Interviewer: How does a binder grip a surface where acidic and polar side chains sit among greasy ones? That is the problem at this site on the Spiroplasma 4-methyl-5(B-hydroxyethyl)-thiazole monophosphate biosynthesis protein.

The target sequence is: MANVAVFLANGFEETEMVATVDVIRRAESKFKGSFPIVDLVSITDKIQVIGGHNITINADKTISEINFDNYDCFILPGGVPGVPNLMESEVLMKNLKEQASKDKVMAAICAAPQILGKLGLVDNVEVTHYPGSDEFLDKAVKKPHYRAIADGNIITGCSIGGALHFGLQIVDHFTSTEQMLEIQQSLVLNE

The starting nanobody is: QVQLQESGGGLVQAGGSLRLSCTVSGRISSNRYMGWFRQAAGKGREFVAAMNWRIGSTYHTDSVKGRFTISKDSAKNTMYLQMNSLKPEDTAVYYCAHENGSLFLEIDEGYDNWGQGTQVTVSS

Modelled complex:
Amino acid sequence: MANVAVFLANGFEETEMVATVDVIRRAESKFKGSFPIVDLVSITDKIQVIGGHNITINADKTISEINFDNYDCFILPGGVPGVPNLMESEVLMKNLKEQASKDKVMAAICAAPQILGKLGLVDNVEVTHYPGSDEFLDKAVKKPHYRAIADGNIITGCSIGGALHFGLQIVDHFTSTEQMLEIQQSLVLNE
Amino acid sequence: QVQLQESGGGLVQAGGSLRLSCTVSGRISSNRYMGWFRQAAGKGREFVAAMNWRIGSTYHTDSVKGRFTISKDSAKNTMYLQMNSLKPEDTAVYYCAHENGSLFLEIDEGYDNWGQGTQVTVSS
Repeated sequence: MANVAVFLANGFEETEMVATVDVIRRAESKFKGSFPIVDLVSITDKIQVIGGHNITINADKTISEINFDNYDCFILPGGVPGVPNLMESEVLMKNLKEQASKDKVMAAICAAPQILGKLGLVDNVEVTHYPGSDEFLDKAVKKPHYRAIADGNIITGCSIGGALHFGLQIVDHFTSTEQMLEIQQSLVLNE
Repeated sequence: QVQLQESGGGLVQAGGSLRLSCTVSGRISSNRYMGWFRQAAGKGREFVAAMNWRIGSTYHTDSVKGRFTISKDSAKNTMYLQMNSLKPEDTAVYYCAHENGSLFLEIDEGYDNWGQGTQVTVSS
């Protein structure tokens, strides 16, 4: 059981966010109570957030309306300028560092793993990331050929092509192996 | 990196029991799975069971549910497969393997390191 917050900045990667949330919400639909809250959280003062490819998403809340302590998992989508915009939010960065010290799960995809590096959360942690987007990841164990990796409370995904795998790693973390495999099968990934 | 060694195989009569061990040298990432596979003569390698190393959750293929139990001893860095109510159809070389992070637990391509295998022979 886990409450999930997904942080949206203008310029976020729409497909990464939607694919990840879709997988998690499939798990809640199939196994009621597994993810009772999955909130899309705008880091701005507006509910409408414009993605990097001009798809507008209505968030559920703004960052000023949430209590970070109520969540178990924090998800950072990729995208440019989405990732720089997330990094520039002092409120987000301060609260994520505080929540990481409480053993909460930090999940980041594409260019967003650099955020976890900047927060100092990935020393000797296995991570994947978008090729070339590895600023602040010098102390991580970089696995750039993986679609998604979980290591402790850190979950990372490579890019849009790994977004479904990234969502499955999050589901696996908070559910049972059998439940995760049922969701995986429903996605028809055929690898 | 990760090196795997199976032991505990042998000859047993139908209805008997064996416990296989898989000793792991090296680092297992805490969220990775360890798995057991088997290969009967003239057949492809097939999935038996897997365990998430961090949380200990397990998954068994239908043909062994209720008869085989996967477990671990974290202090010894060792995984076990307790095999009860053995049938001649369980005769195979048994392999342990380290999952590659893909979560494709039931196929060879989901694993990046393999042990050498241990023979289990169940006589009728």

Designer: Charges need partners, while nonpolar groups need cover. The target offers Asp172, Thr177, Met180 and Leu181 on helices, and Glu126, Tyr146 and Asp151 on loops and strands. All structures and binding effects here come from computation rather than measurement. Numbering runs sequentially along each chain, not by an antibody scheme. Each mutant is compared with the template, the best design so far.

Interviewer: Does Y33N, in CDR1, do anything to binding?

Designer: Yes, it is predicted to weaken it greatly. The binder's Tyr33 lies against the target's Asp172 and Thr177 and hydrogen-bonds to both. Asparagine is polar too, but probably too short to do either job, and the mutant has no reliable docking position.

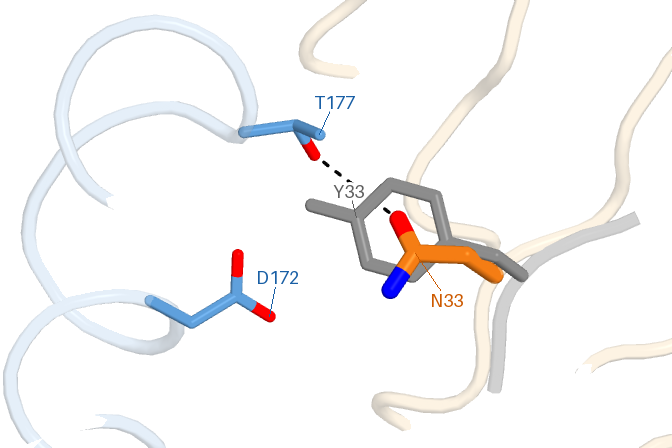
Y33N beside the target's Asp172 and Thr177, with the old side chain gray, the new one orange and target residues blue. In every panel, a dashed line is a polar contact in that particular model; the discussion ignores those that don't recur across predictions.

Interviewer: Is Y33A+S57H+D112L bad news for binding?

Designer: Yes, very bad news in the prediction. Besides Tyr33, it replaces the binder's Ser57 in CDR2 and Asp112 in CDR3, which hydrogen-bond to the target's Thr177 and Tyr146, respectively. No trustworthy complex emerges. Losing the tyrosine may be enough, but the swaps cannot be separated.

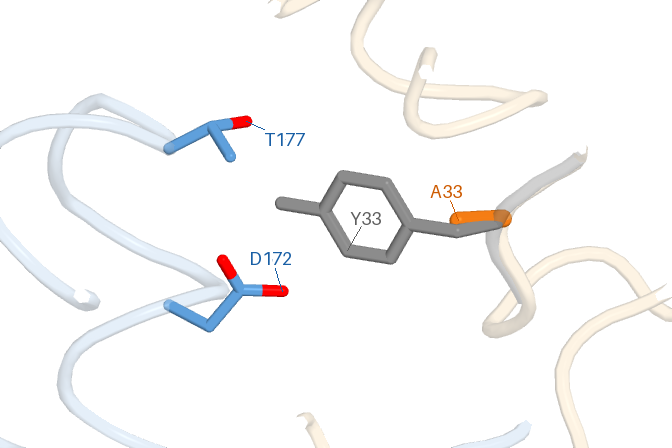
Y33A, laid onto the template's pose, near the target's Asp172 and Thr177.

Interviewer: Should I worry that N52K+F104N+I107R might wreck binding?

Designer: No, it is expected to enhance it, and this becomes the template. In CDR2, Asn52 only grazes the target's Asp172, whereas the longer, positive Lys52 forms a salt bridge with it. In CDR3, Phe104 rests on the target's Gln184, Leu189 and Glu191, while Asn104 keeps only Gln184. Ile107 brushes Glu191, and Arg107 finds no lasting partner.

Elsewhere, the binder's Leu105 gains contact with Met180, while its Arg54 and Ser57 lose hydrogen bonds to His173 and Thr177. The salt bridge is a plausible source of the gain, though it is never tested alone.

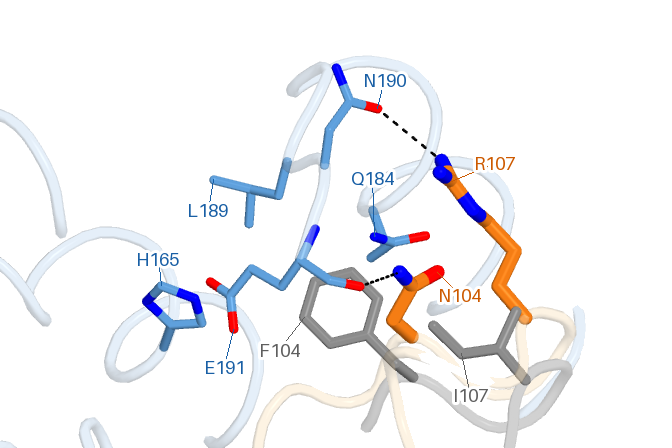
F104N+I107R among the target's His165, Gln184, Leu189, Asn190 and Glu191.

Interviewer: What's the binding outcome of S30W+L105M?

Designer: A large predicted reduction, with no dependable pose. The binder's Ser30, in CDR1, sits at the edge of the target's Asp151, where tryptophan may not fit. Its Leu105 nestles against the target's Met180 and Leu181, and flexible methionine may fill that space less well. Either could be responsible.

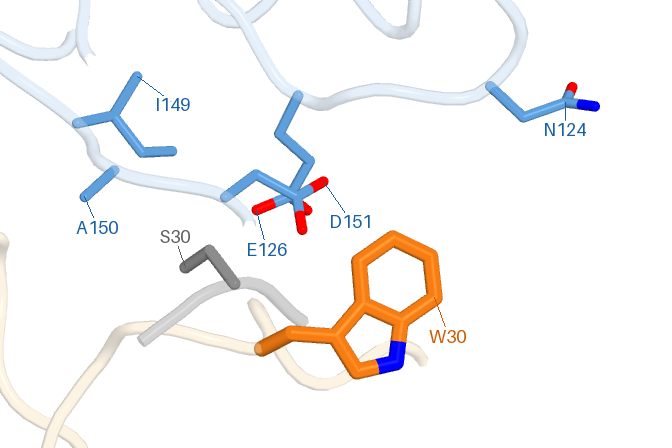
S30W, laid onto the template's pose, near the target's Asn124, Glu126, Ile149, Ala150 and Asp151.

Interviewer: Characterise the effect of Y33F+S102I.

Designer: Strongly unfavourable in the model, which cannot place the binder with confidence. Phenylalanine keeps the ring of Tyr33 but lacks the hydroxyl for bonding to the target's Asp172 and Thr177. Ser102, in CDR3, only skims the target's His165, Leu168 and Glu191, and isoleucine adds greasy bulk there. I suspect the hydroxyl matters, but the second swap clouds that inference.

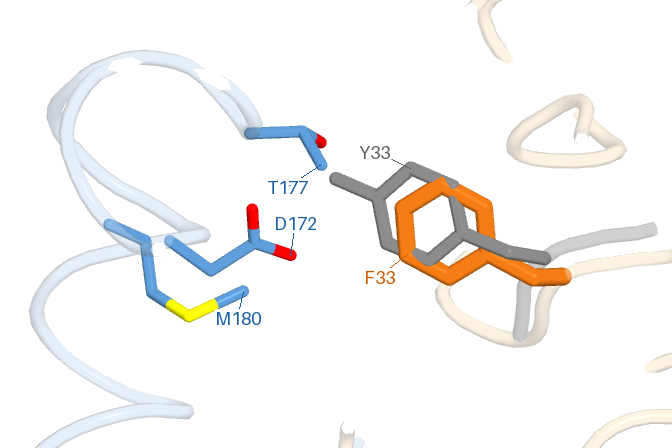
Y33F with the target's Asp172, Thr177 and Met180.

Interviewer: Is G101R+L105P+E109L tolerated without loss of affinity?

Designer: No, predicted affinity falls sharply, and no convincing pose remains. All three lie in CDR3. Gly101 bonds through its backbone to the target's Gln169, Leu105 covers Met180 and Leu181, and Glu109 leans on Glu191. Arginine's bulk and proline's rigidity could each distort the loop, while leucine removes a charge.

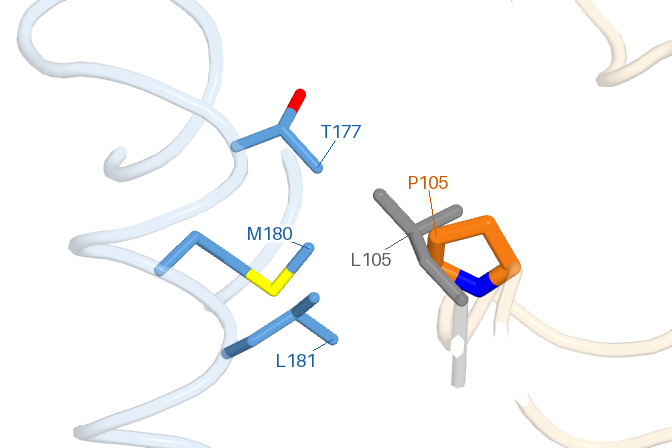
L105P near the target's Thr177, Met180 and Leu181.

Interviewer: Does E106R change binding at all?

Designer: Yes, it is predicted to strengthen it, so it joins the template. The binder's Glu106, in CDR3, has no stable partner. Arg106 hydrogen-bonds to the target's Gln185 and the backbone of Leu181, probably because it is long and carries hydrogen-bond donors that glutamate lacks.

The binder's Lys52 also gains a bond to the backbone of Asp172, and Ser57 recovers its bond to Thr177. Ser29 trades a bond to Glu126 for contact with Asp151.

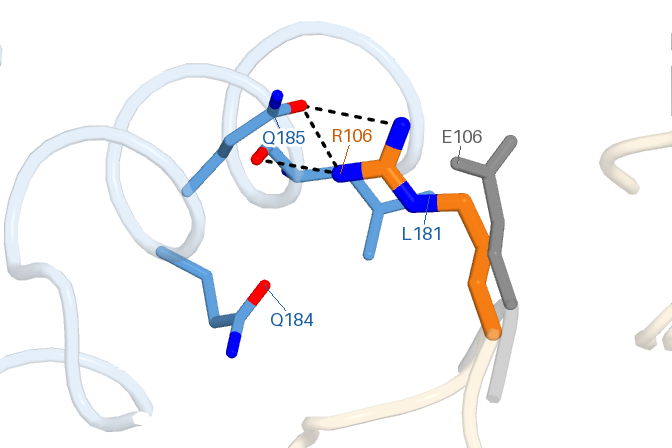
E106R alongside the target's Leu181, Gln184 and Gln185.

Interviewer: Is R27K+E99D+R107P bad news?

Designer: Yes, modelled binding is far poorer, with no settled pose. Arg27, in CDR1, forms a salt bridge with the target's Asp151, and lysine keeps the charge but changes the reach and geometry. In CDR3, Glu99 lightly touches the target's Tyr146, and Arg107 is just within reach of Asn190 and Glu191. Shortening the first or stiffening the second could also reshape that loop.

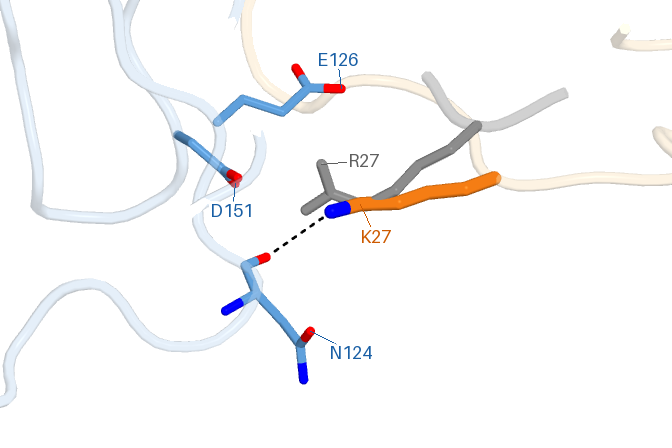
R27K near the target's Asn124, Glu126 and Asp151.

Interviewer: I'm worried about L105R. Should I be?

Designer: Yes, binding is predicted to worsen drastically. The binder's Leu105 sits on the target's nonpolar Met180 and Leu181, and with arginine there the docking becomes uncertain. Burying a charge would be costly, but methionine and proline also appear in much poorer mutants, so leucine's shape may count too.

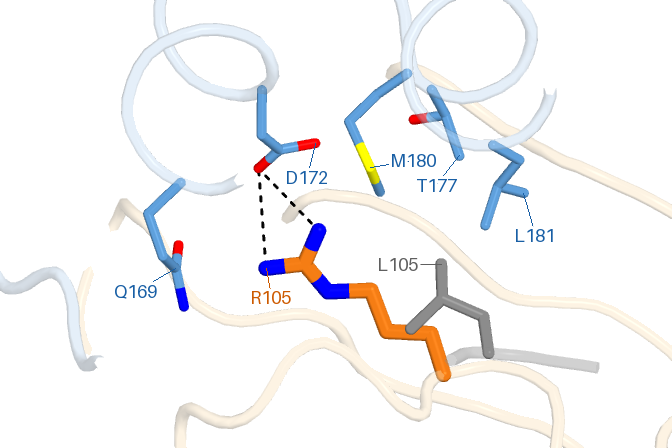
L105R amid the target's Gln169, Asp172, Thr177, Met180 and Leu181.

Interviewer: What's the outcome of R32W?

Designer: A steep reduction in computed binding. Arg32, in CDR1, pairs with the target's Glu126, hydrogen-bonds to Tyr146, and lies along Tyr146 and Ile149. Tryptophan offers surface for packing but no positive charge, which may explain why no credible complex forms.

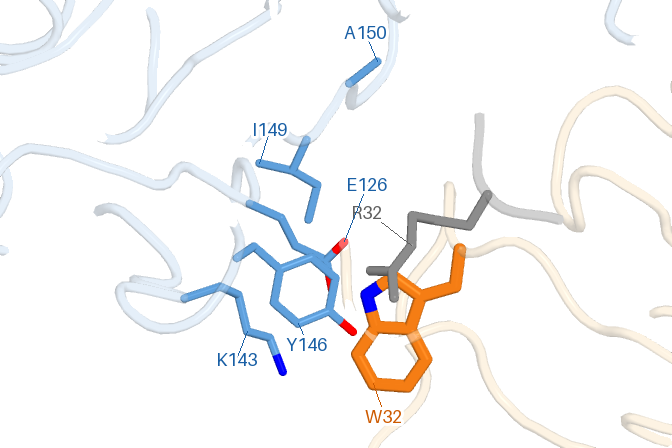
R32W with the target's Glu126, Lys143, Tyr146, Ile149 and Ala150.

Interviewer: How would you characterise S102D+D112A?

Designer: Favourable: predicted binding improves, and both swaps enter the template. Where Ser102 makes only glancing contact, Asp102 presses against the target's Arg147 and His165 and forms a salt bridge with Arg147. Ala112 gives up the bond from Asp112 to the target's Tyr146, with nothing in its place. The new charge pair may outweigh both that loss and the closeness of Asp102 to the negative Glu191, but neither swap is isolated.

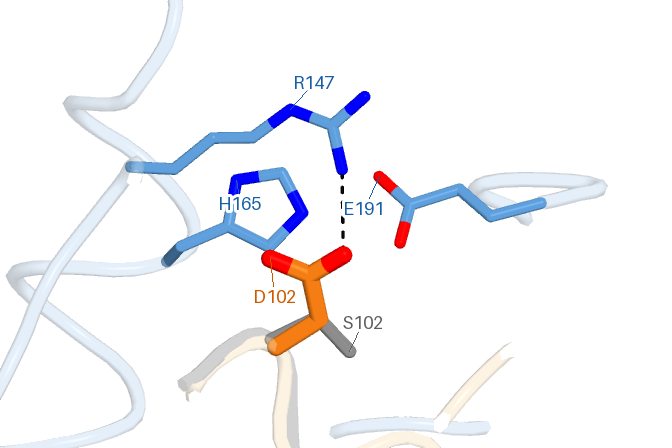
S102D among the target's Arg147, His165 and Glu191.

Interviewer: Is S30D+I55K+G101P tolerated?

Designer: No, much of the predicted affinity is lost. Ser30 grazes the target's Asp151 and Gly152, whereas Asp30 puts a like charge beside Asp151. In CDR2, Ile55 has no regular partner, but Lys55 bonds to the target's backbone at Asp172, His173 and Thr175. Pro101 exchanges glycine's bond to Gln169 for packing on His145 and Tyr146 and a backbone bond to Arg147.

Despite other gains, including a salt bridge from the binder's Lys65 to Glu178, its Arg27 loses Asp151, Asn31 loses its bond to Gly152, and Tyr33 loses its bond to Thr177. Its Arg32 also nears the target's positive Lys143. The new contacts apparently don't repay those costs.

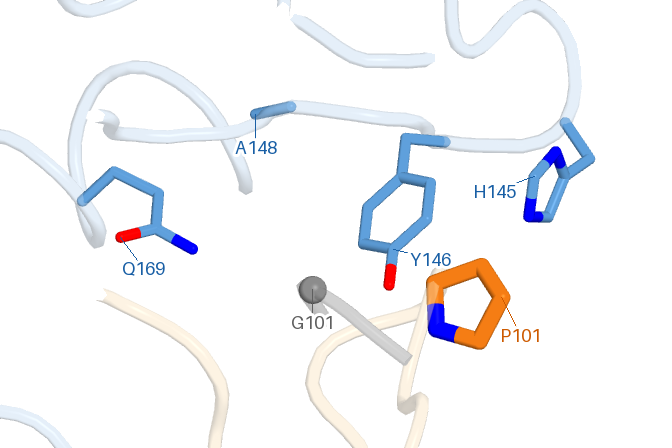
G101P near the target's His145, Tyr146, Ala148 and Gln169.

Interviewer: Does G101P alone do anything to binding?

Designer: Yes, it greatly weakens it in the prediction. The binder's Gly101 bonds to the target's Gln169, while the proline mutant has no well-defined pose. Glycine allows backbone shapes that proline forbids, and CDR3 may benefit from that freedom.

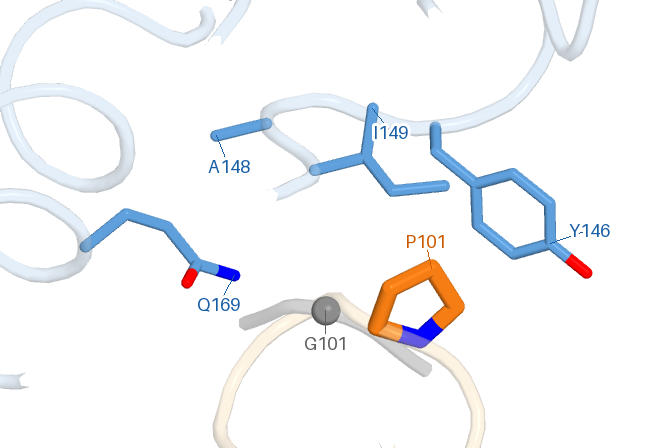
G101P with the target's Tyr146, Ala148, Ile149 and Gln169.

Interviewer: Is Y59F bad news?

Designer: Yes, predicted binding declines. Tyr59, in CDR2, rests on the target's Thr177, Glu178 and Leu181, and Phe59 no longer reaches Glu178, suggesting that the hydroxyl helps seat the ring. In CDR3, Asp102 stops packing on Arg147, Leu105 leaves Met180, and Asn104 loses a hydrogen bond it has in the template, to Gln184.

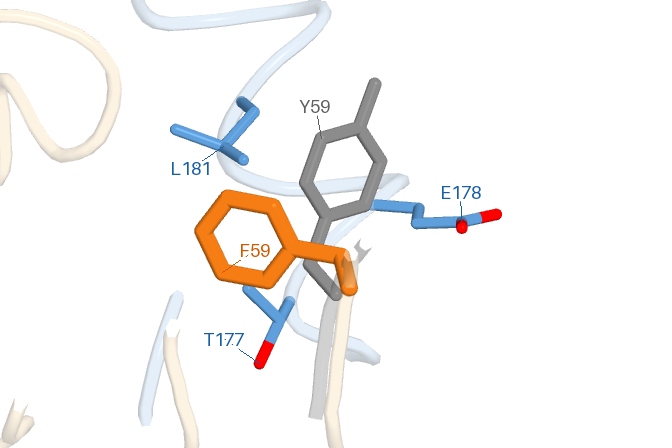
Y59F against the target's Thr177, Glu178 and Leu181.

Interviewer: Should I worry about I55K+G101P+A112E?

Designer: Yes, binding is expected to worsen. Lys55, replacing the unengaged isoleucine, only brushes the target's His173. Pro101 keeps the backbone bond to Gln169 and touches Tyr146, and Glu112 bonds to Tyr146 as alanine cannot. The binder's Ser57 and Leu103 gain bonds to Thr177 and Gln184, but Asp102 loses packing on Arg147, Asn104 its bond to Gln184, and Arg106 its bond to Leu181.

The drop is milder than with G101P alone, so proline's cost seems to depend on the accompanying swaps.

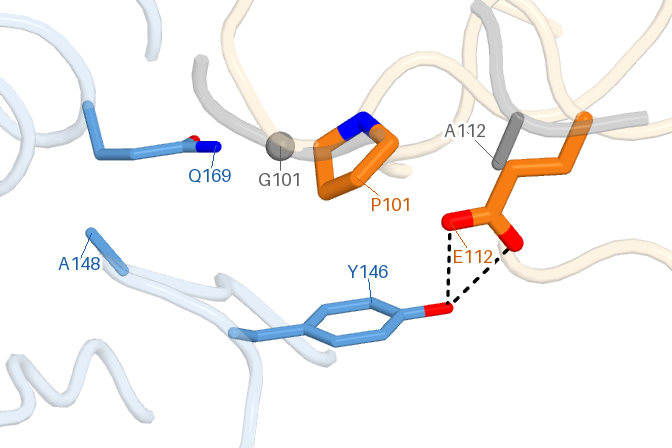
G101P+A112E near the target's Tyr146, Ala148 and Gln169.

Interviewer: What's the binding outcome of R27Y+S30L+Y59F?

Designer: A large computed reduction, without a reliable pose. In the template, Arg27 forms salt bridges with the target's Glu126 and Asp151, which tyrosine cannot. Leucine puts nonpolar bulk where Ser30 skirts Asp151 and Gly152, and Phe59 again lacks the hydroxyl near Glu178. Y59F alone costs less, so the CDR1 swaps probably add to the damage.

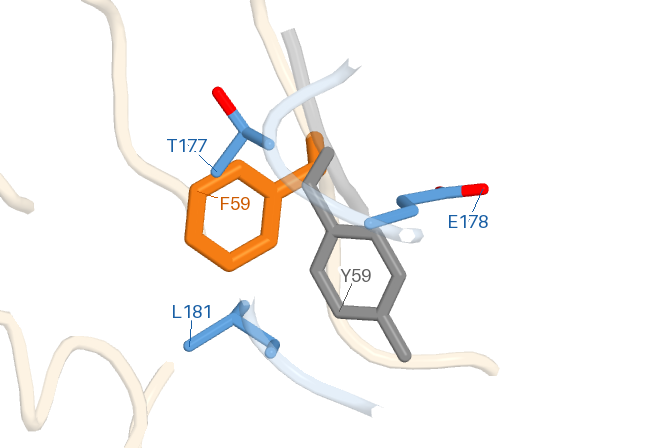
Y59F beside the target's Thr177, Glu178 and Leu181.

Interviewer: Characterise the effect of R54G+N100T.

Designer: Unfavourable: modelled binding suffers. Neither Arg54 nor Gly54, in CDR2, holds on to the target, and Thr100 in CDR3 just grazes its Tyr146, as Asn100 does. These contacts don't explain the result. The binder's Ser29 gains a bond to Asp151, while Asn104 and Arg106 lose theirs to Gln184 and Leu181, hinting at an indirect effect.

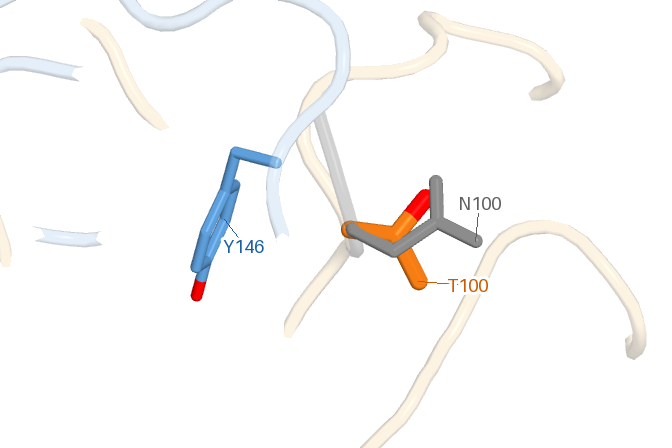
N100T next to the target's Tyr146.

Interviewer: Which design comes out best?

Designer: The template carrying N52K+S102D+F104N+E106R+I107R+D112A. It has a confidently modelled interface and is predicted to bind far better than the starting nanobody.

Its sequence is: QVQLQESGGGLVQAGGSLRLSCTVSGRISSNRYMGWFRQAAGKGREFVAAMKWRIGSTYHTDSVKGRFTISKDSAKNTMYLQMNSLKPEDTAVYYCAHENGDLNLRRDEGYANWGQGTQVTVSS

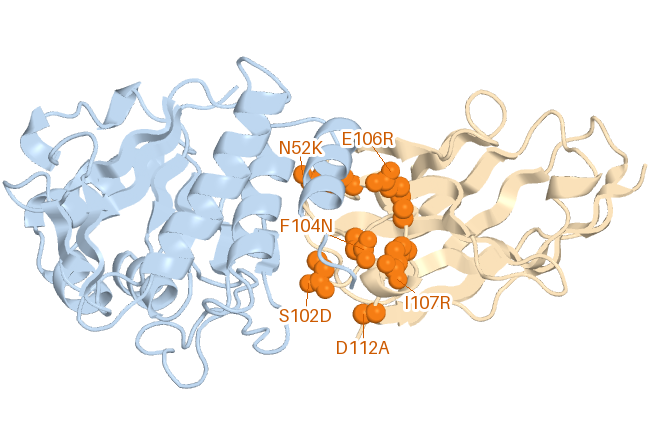
The whole final complex, with the target pale blue, the binder pale orange and side chains that differ from the start as orange spheres.

Interviewer: So what does this target want from a binder?

Designer: The predictions favour positive side chains facing its acids: the binder's Arg27 and Arg32 at Glu126 and Asp151, and Lys52 at Asp172. Its Arg147 takes the opposite charge, from Asp102, and the long donor Arg106 reaches its Gln185 and the backbone of Leu181. The binder's tyrosines at 33 and 59 bring both ring and hydroxyl to the helical surface around Thr177, while its leucines at 103 and 105 cover the nonpolar patch formed by Leu168, Met180 and Leu181. Glycine suits binder position 101.

They disfavour shrinking Tyr33, removing the hydroxyl of Tyr59, replacing Arg32 with tryptophan, and putting a charge at 105 or proline at 101. Bulk or negative charge at 30 also looks best avoided, though that evidence comes only from combined swaps.